# Side-chain swaps in a minibinder against Dinitrogenase iron-molybdenum cofactor

The target is Dinitrogenase iron-molybdenum cofactor.

Target sequence: MMRKRIAIPTQGTAGLDDQVEEHFGRAKHYTLIDVEDGKIVKTEVLDVPYAEHDPGDLPNWLHSQAADAVLAWGMGPRAVEFFEGLGIEVVTGAAGPVRDVVAGYINGNLKTIEWVEPEGHGQGHGHHH

Starting binder sequence: SEYFESDDEFFDEFFRRRRRGNMTLEEFEEFFEEFERRFKGRGSRSYKWWYIFFKIVRERMRR

A model of the two together, with the target as the first chain:
């Protein structure tokens, strides 16, 4: 009944056995997981269909793949607005083994979590451009 | 880093206005025309995907 297609940038092609690629815009692979009634019902690994230097096409491409959500480590607010403008929910804080991230999402532990910078290091968000 | 590089006031205004939830198609078209005027011809790869974004949003607003 409740079926959701989630997209996760991954370091390779191992699907659920892979690791989240923390730089979503540079990922060469996305693992797409269909979840229905709290269970994984399909897993598919897709190659990003263009050169690794064209990351701006990713939200439009994921829209074309019918993604309902993207789960990533971090994402700037403009990128979040871009995804959400296309009807794709963004969940941040996704890191480590894909299987654990999917389990966390299914159980509501990663549903909508803003990443919080660790205390004690004092590094602000600098952008380099 | 090079992804969605724009912190331009134009995009801030567009998304601020959109979050209010009552943007008309006419108002959207004004933003789209301003986007074209500001960013077309600058040679940026970001222009291409923003242009596709605006086209998709327009289609969603028509229904």
């Amino acid at each position: 009944m409740m079926r959701k297609r989630i997209a996760i940038p991954t370091q390779g092609t191992a699907g659920l056995d892979d690791q989240v690629e923390e730089h979503f815009g540079r990922a060469k692979h996305y693992t797409l997981i269909d979840v229905e009634d709290g269970k994984i019902v399909k897993t598919e690994v897709l190659d990003v269909p263009y050169a690794e230097h064209d990351p701006g096409d990713l939200p439009n491409w994921l829209h074309s793949q019918a993604a309902d959500a993207v789960l990533a480590w971090g994402m700037g607010p403009r990128a979040v607005e871009f995804f959400e403008g296309l009807g794709i929910e963004v969940v941040t804080g996704a890191a480590g083994p894909v299987r654990d991230v999917v389990a966390g999402y299914i159980n509501g532990n990663l549903k909508t979590i803003e990443w919080v910078e660790p205390e004690g290091h004092g590094q602000g968000h600098g952008h380099h451009h | 880093s090079e992804y969605f590089e724009s912190d331009d006031e134009f995009f801030d205004e567009f998304f601020r206005r959109r979050r209010r939830g009552n943007m008309t198609l006419e108002e959207f078209e004004e933003f789209f025309e301003e986007f074209e005027r500001r960013f077309k011809g600058r040679g940026s790869r970001s222009y291409k995907w923003w242009y596709i974004f605006f086209k998709i949003v327009r289609e969603r607003m028509r229904r």

All structures and outcomes here come from computational assessment of the interface, not from experiment.

## Trial 1: W49M

The swap W49M, in the binder's third helix, improves predicted binding. Trp49 rests against target Gly56, Asp57 and Phe82 and makes a backbone hydrogen bond to target Asn60. Met49 keeps these contacts and also reaches target Asp54, perhaps because a flexible chain follows this surface better than a rigid ring. Although binder Tyr3 loses contact with target Pro55, and binder Phe4 with target Pro59 and Ala79, the variant becomes the parent sequence, on which further swaps are made.

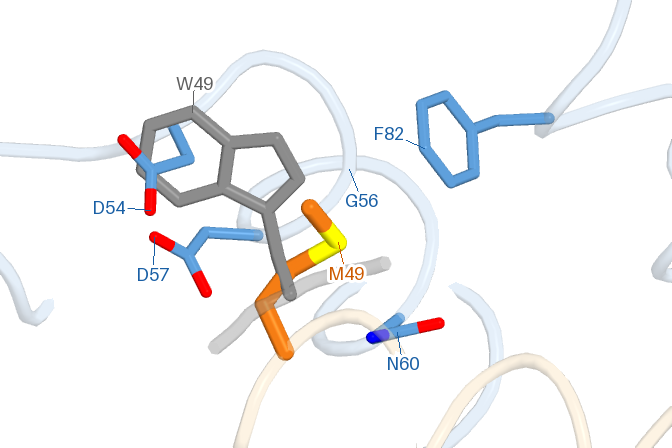
W49M beside target Asp54, Gly56, Asp57, Asn60 and Phe82, with the old side chain gray, the new one orange and target residues blue. In every panel, a dashed line is a polar contact in that particular model; only those that persist from model to model count as bonds in the text.

## Trial 2: M49F

With M49F, predicted binding is greatly reduced. The complex cannot be modelled reliably, so the contacts of Phe49 are unknown. Its ring may fit poorly where methionine meets target Gly56 and Phe82, but size alone is no explanation, since the larger tryptophan is accommodated. Met49 stays.

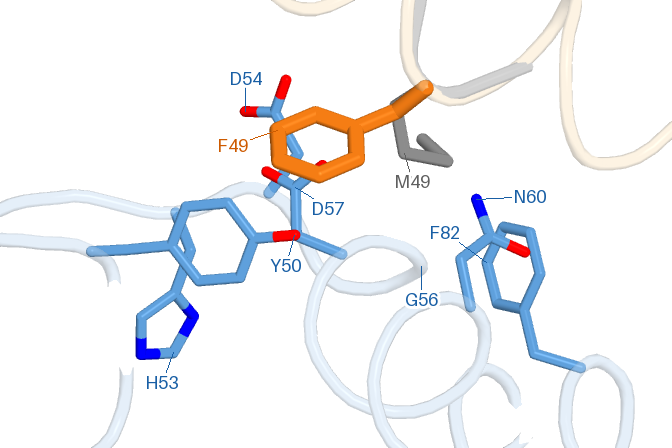
M49F laid onto the parent's pose, near target Gly56, Asp57 and Phe82.

## Trial 3: D12N, F15Y, R45M, M49G

Together, D12N, F15Y, R45M and M49G sharply reduce predicted binding and leave no dependable structure. In the parent sequence, Asp12 forms a salt bridge with target Arg78, and Phe15 lies against target Arg78, Glu81 and Phe82. Asparagine removes the bridging charge, and tyrosine adds a polar hydroxyl. Met45 gives up a positive charge near target Asp54, while Gly49 has no side chain to pack. Any of these could contribute, and none is kept.

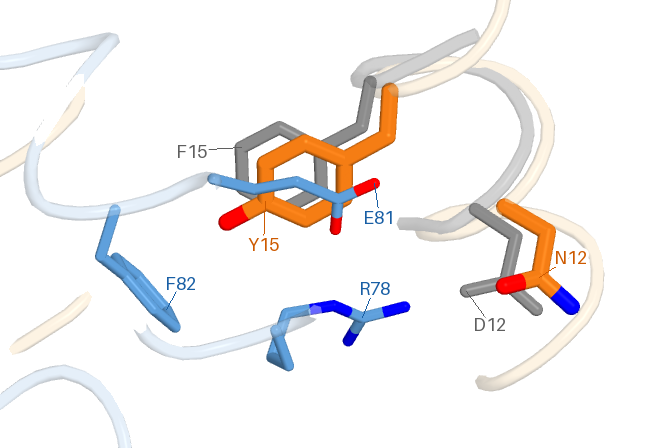
F15Y and D12N laid onto the parent's pose, with target Arg78, Glu81 and Phe82.

## Trial 4: F11L

F11L, in the first helix, reduces predicted binding. Phe11 only grazes target Arg78, and the smaller Leu11 makes no lasting target contact. Even that light touch may matter in this setting, so the parent sequence stands.

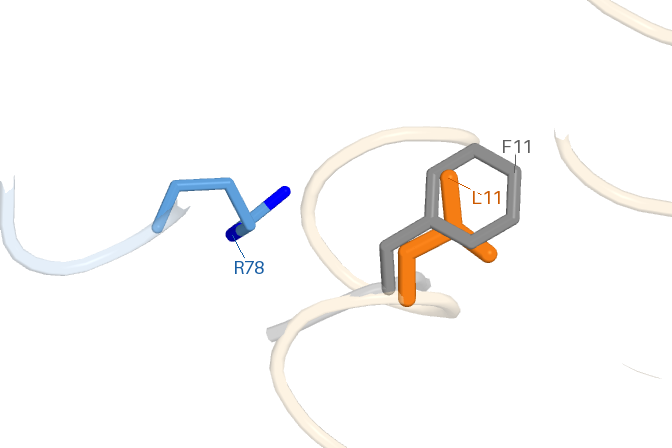
F11L beside target Arg78.

## Trial 5: R18M, M49W, I52E, I56N

Predicted binding is much reduced by R18M, M49W, I52E and I56N, and the set is discarded. No reliable pose emerges. In the parent sequence, Arg18 brushes target Gly85, Ile52 meets target Asn60, and Ile56 sits against target His63 and Leu86. A polar asparagine plausibly suits that last patch poorly, and M49W undoes an earlier gain, but the individual effects cannot be separated.

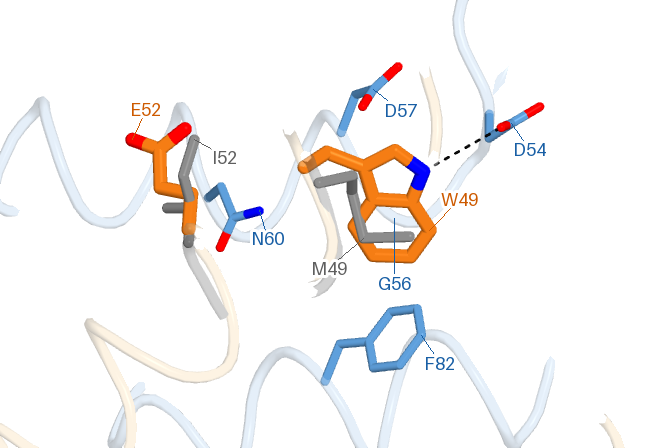
M49W and I52E with target Asp54, Gly56, Asp57, Asn60 and Phe82.

## Trial 6: F11L, S46E, W50L, I52E

Combining F11L, S46E, W50L and I52E improves predicted binding, and all four enter the parent sequence. Binder Leu11 now packs against target Arg78, which also gains a salt bridge from binder Asp8. On the third helix, the new residues keep their predecessors' partners: Glu46 skims target Asp54, Leu50 meets target Phe82, and Glu52 meets target Asn60.

F11L is unfavorable alone, so its surroundings appear to matter. Trimming the bulky Trp50 may let the helices settle differently, though no single swap can take the credit.

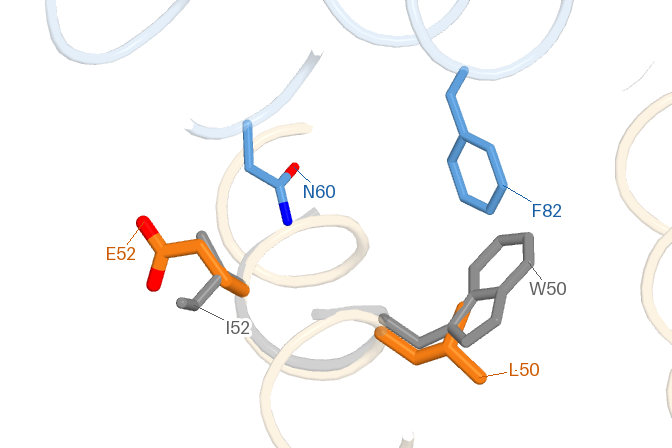
W50L and I52E with target Asn60 and Phe82, the old binder laid onto the new pose.

## Trial 7: L11W, R18H, R19Y, E52Y

The set L11W, R18H, R19Y and E52Y greatly reduces predicted binding and is dropped. The binder can no longer be placed with confidence. Tyr19 cannot reproduce the salt bridge from Arg19 to target Glu81, and the other new rings might crowd target Arg78, Gly85 and Asn60.

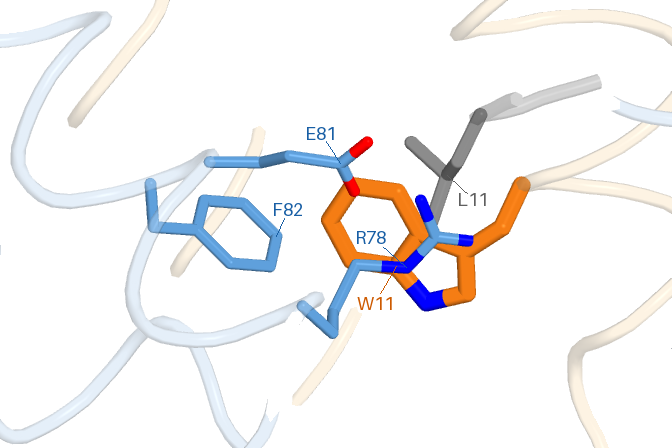
L11W laid onto the parent's pose, with target Arg78, Glu81 and Phe82.

## Trial 8: Y3S

Y3S leaves predicted binding essentially unchanged. In the binder's opening loop, neither Tyr3 nor Ser3 holds a steady target contact, which suggests the ring is dispensable here. The parent sequence keeps Tyr3.

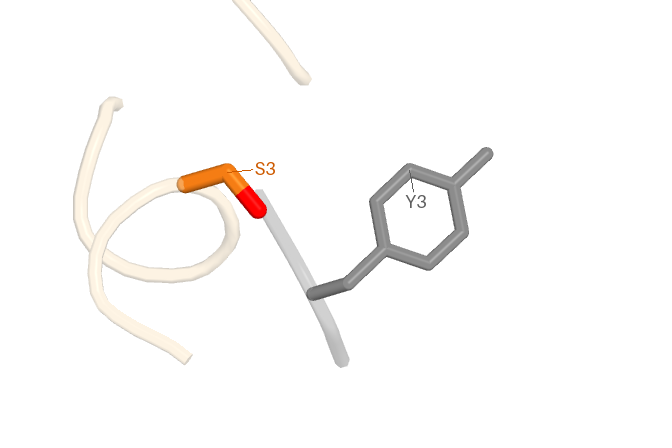
Y3S, with the old binder laid onto the new pose and no target residue close enough to draw.

## Trial 9: L50I

Predicted binding is reduced by L50I. Leu50 lies against target Phe82, whereas Ile50 has no stable target contact. Binder Leu11 picks up a contact with Phe82, apparently without making up the loss. Isoleucine branches closer to the backbone than leucine, so shape probably matters here as well as hydrophobicity. Leu50 is retained.

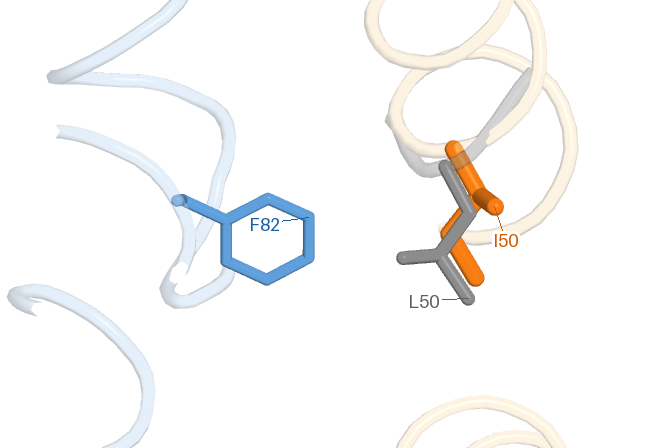
L50I beside target Phe82.

## Trial 10: E9F, F15L, R19E, R45F

After E9F, F15L, R19E and R45F, predicted binding is strongly reduced, with no trustworthy model of the complex. In the parent sequence, Arg45 forms salt bridges with target Asp54 and Asp57, lies against target His53 and hydrogen-bonds to the backbone of target Glu52. Phenylalanine cannot supply those polar interactions. R19E also puts a like charge near target Glu81, and F15L shrinks a packing side chain, while Glu9 has no steady contact to lose. The lost charge pairing is a plausible cause, and the set is rejected.

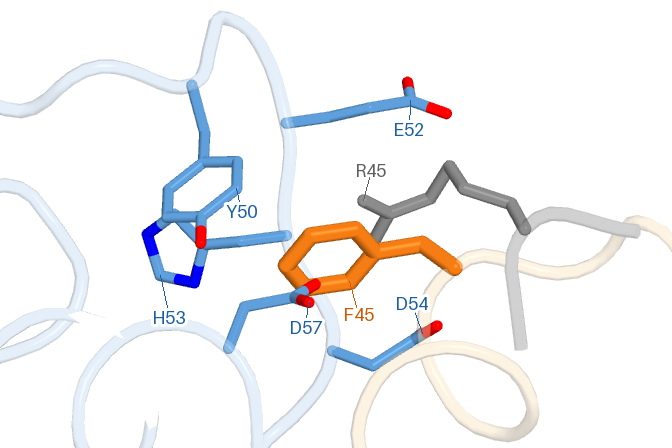
R45F laid onto the parent's pose, with target Tyr50, Glu52, His53, Asp54 and Asp57.

## Trial 11: E52D, F53Y, V57T

E52D, F53Y and V57T together reduce predicted binding severely, and the pose becomes uncertain. Binder Phe53 normally covers target Phe82, Gly85 and Leu86, a nonpolar patch where a hydroxyl could be costly to bury. Thr57 adds polarity near the same glycine, and Asp52 shortens the reach toward target Asn60. None is carried forward.

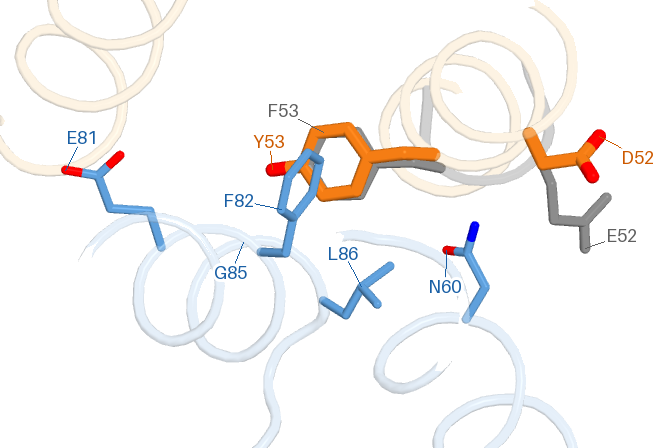
F53Y and E52D with target Asn60, Glu81, Phe82, Gly85 and Leu86.

## Trial 12: R45H, L50E, I56N, R60Q

The third-helix swaps R45H, L50E, I56N and R60Q greatly reduce predicted binding and are not kept. Without a reliable structure, only the old contacts offer clues. Histidine, mostly neutral, is a poor substitute in the salt bridges of Arg45. Glu50 and Asn56 bring polar groups to positions facing target Phe82 and Leu86, and Gln60 may lose the hydrogen bond from Arg60 to the backbone of target Leu86.

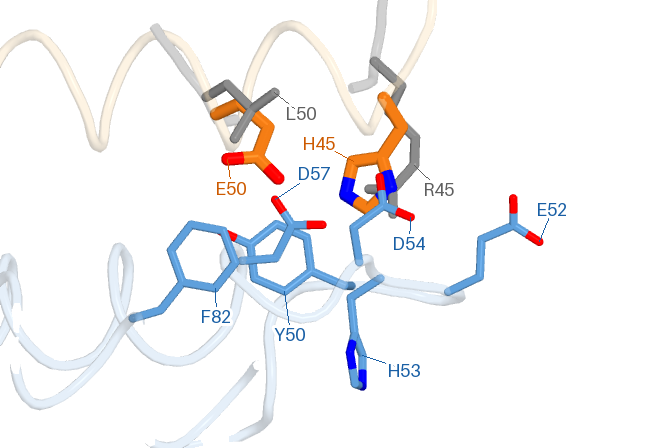
R45H and L50E laid onto the parent's pose, near target Asp54, Asp57 and Phe82.

## Trial 13: E9A, F15W, R18L

With E9A, F15W and R18L, predicted binding is sharply reduced, so the parent sequence stands. Position 9 still has no steady partner, Trp15 meets target Arg78, Glu81 and Phe82 as Phe15 does, and position 18 still brushes target Gly85. The contacts do not explain the loss.

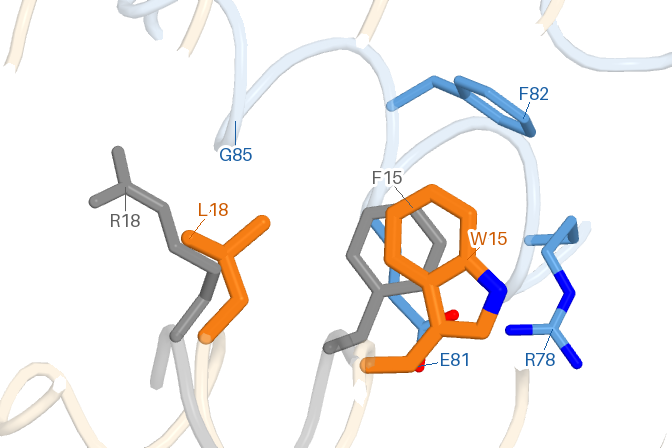
F15W and R18L with target Arg78, Glu81, Phe82 and Gly85.

## Trial 14: R18L

On its own, R18L improves predicted binding and joins the parent sequence. Both side chains only graze target Gly85 from the first helix, so the contacts give no clear reason. The result does point to E9A, F15W or their combination with Leu18 as the trouble in the previous trial. The bulkier Trp15 is the likelier suspect because it sits in the interface.

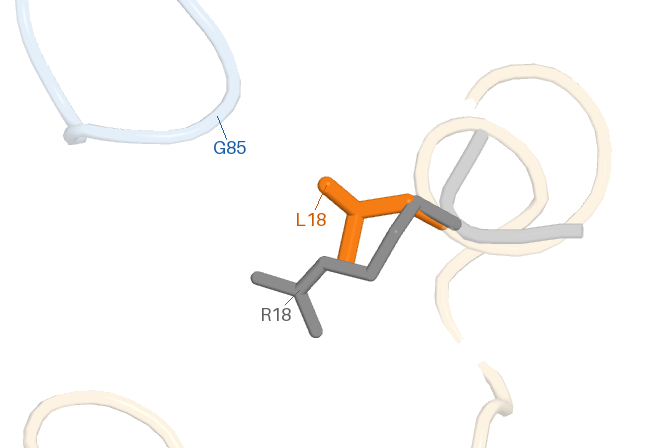
R18L beside target Gly85.

## Trial 15: R62K

Predicted binding is about the same with R62K. The swap conserves a positive charge near the end of the third helix, where neither residue engages the target steadily. Arg62 stays.

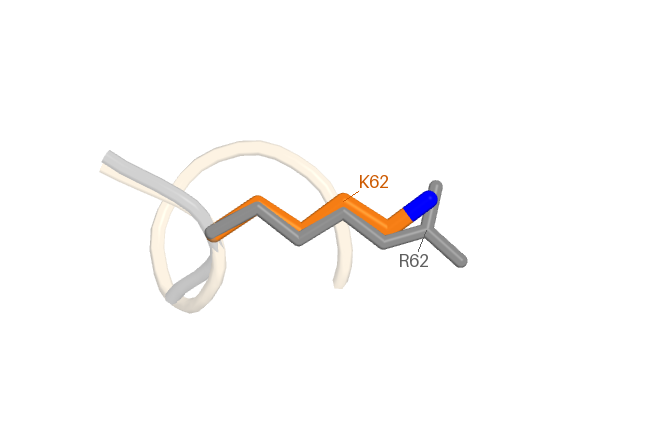
R62K, with no target residue close enough to draw.

## Trial 16: S44G

S44G makes no appreciable difference to predicted binding. This loop position directly precedes binder Arg45, but neither serine nor glycine has a lasting target contact there. Ser44 is retained.

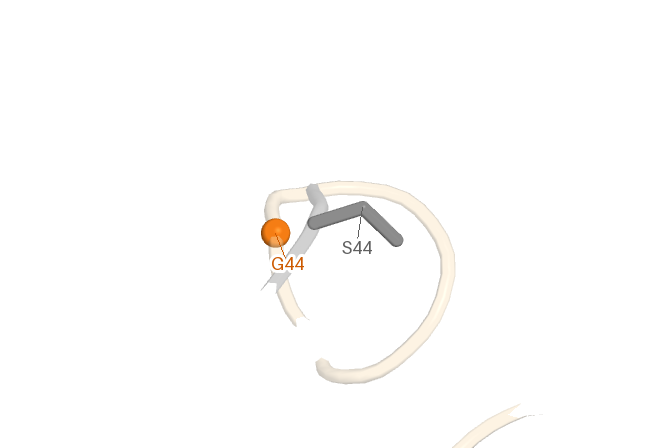
S44G, with the old binder laid onto the new pose and no target residue within drawing range.

## Trial 17: E52R

The charge reversal E52R leaves predicted binding effectively unchanged. Arg52 rests against target Asn60 as binder Glu52 does, although a backbone hydrogen bond between binder Asp8 and target Arg78 is lost. The sign of the charge seems to matter little here, and the parent sequence keeps Glu52.

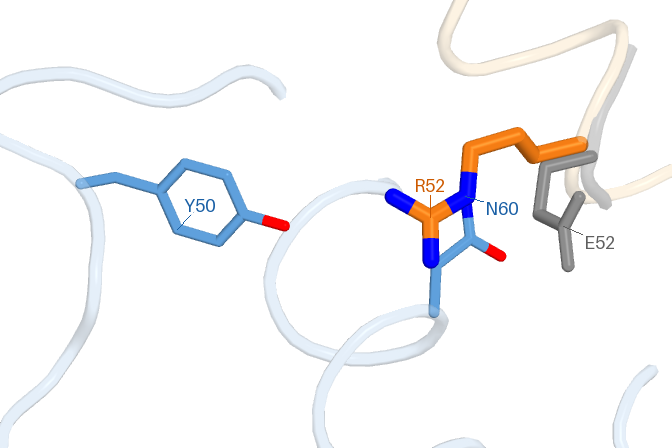
E52R with target Tyr50 and Asn60.

## Trial 18: E2M, R20E, F35M

Predicted binding is improved by E2M, R20E and F35M, which all pass into the parent sequence. They lie in the opening loop, first helix and second helix, respectively, and none contacts the target steadily before or after. The backbone hydrogen bond between binder Asp8 and target Arg78 disappears here too. The contacts leave the gain unexplained, though an effect on the binder's own fold is possible.

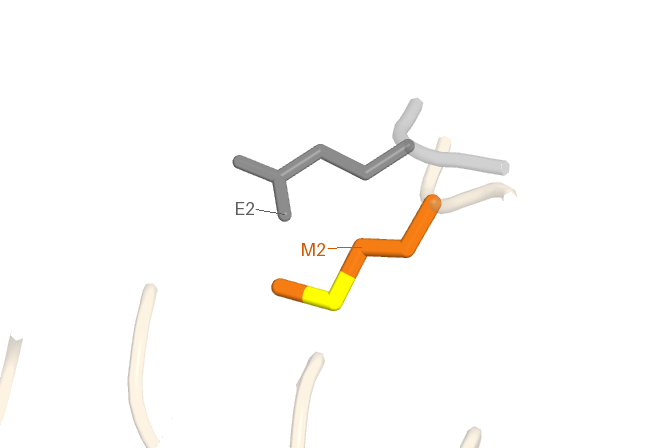
E2M, with no target residue near enough to show.

## Trial 19: E46Y

With E46Y, predicted binding is largely unchanged. Tyr46 packs against target Asp54, which Glu46 only skims, so a fuller contact need not bring a better prediction. Glu46 stays.

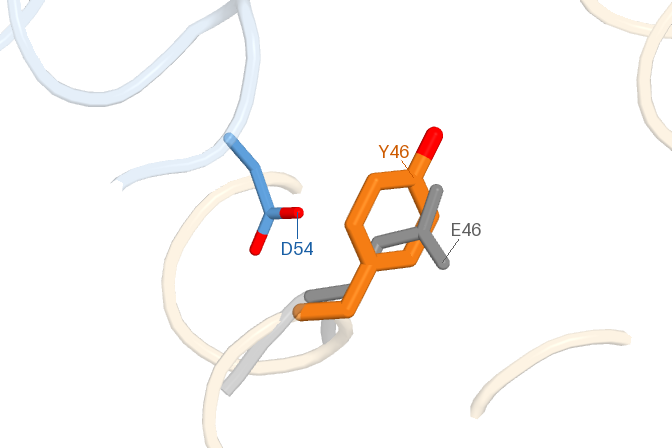
E46Y beside target Asp54.

## The resulting design

The best design comes from trial 18, and its predicted binding is greatly improved over the start, with a confidently modelled interface. It carries E2M, F11L, R18L, R20E, F35M, S46E, W49M, W50L and I52E.

Final binder sequence: SMYFESDDEFLDEFFRRLREGNMTLEEFEEFFEEMERRFKGRGSREYKMLYEFFKIVRERMRR

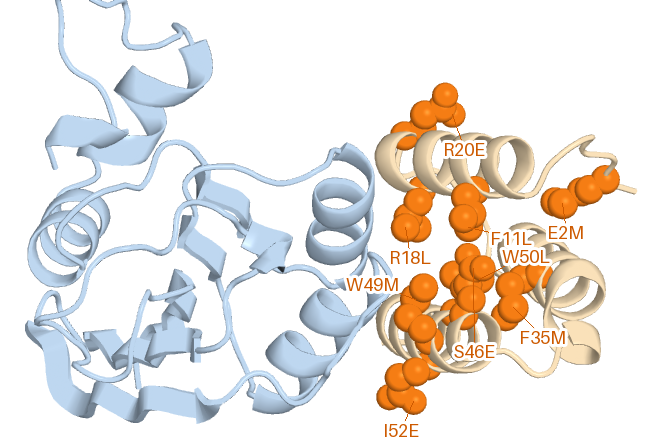
The whole final complex, with the target pale blue, the binder pale orange and side chains that differ from the start as orange spheres.

## What this target wants from a binder

The predictions favor a hydrophobic center. Binder Phe15, Met49, Leu50 and Phe53 gather around target Phe82, while Ile56 and Arg60 extend the packing to target Leu86. Single swaps give the firmest guidance: flexible methionine is preferred to tryptophan or phenylalanine at 49, leucine to isoleucine at 50, and leucine to arginine at the peripheral position 18.

Around this center, the favored design has complementary charges. Binder Asp8 and Asp12 pair with target Arg78, against which Leu11 also packs. Binder Arg19 pairs with target Glu81, and Arg45 with target Asp54 and Asp57. Binder positions 3, 44, 46, 52 and 62 tolerate the single swaps tried.

The predictions argue against removing those salt bridges, adding polarity at binder positions 50, 53 or 56, or replacing Phe15. These cautions are less certain, because each rests on trials that combine several swaps.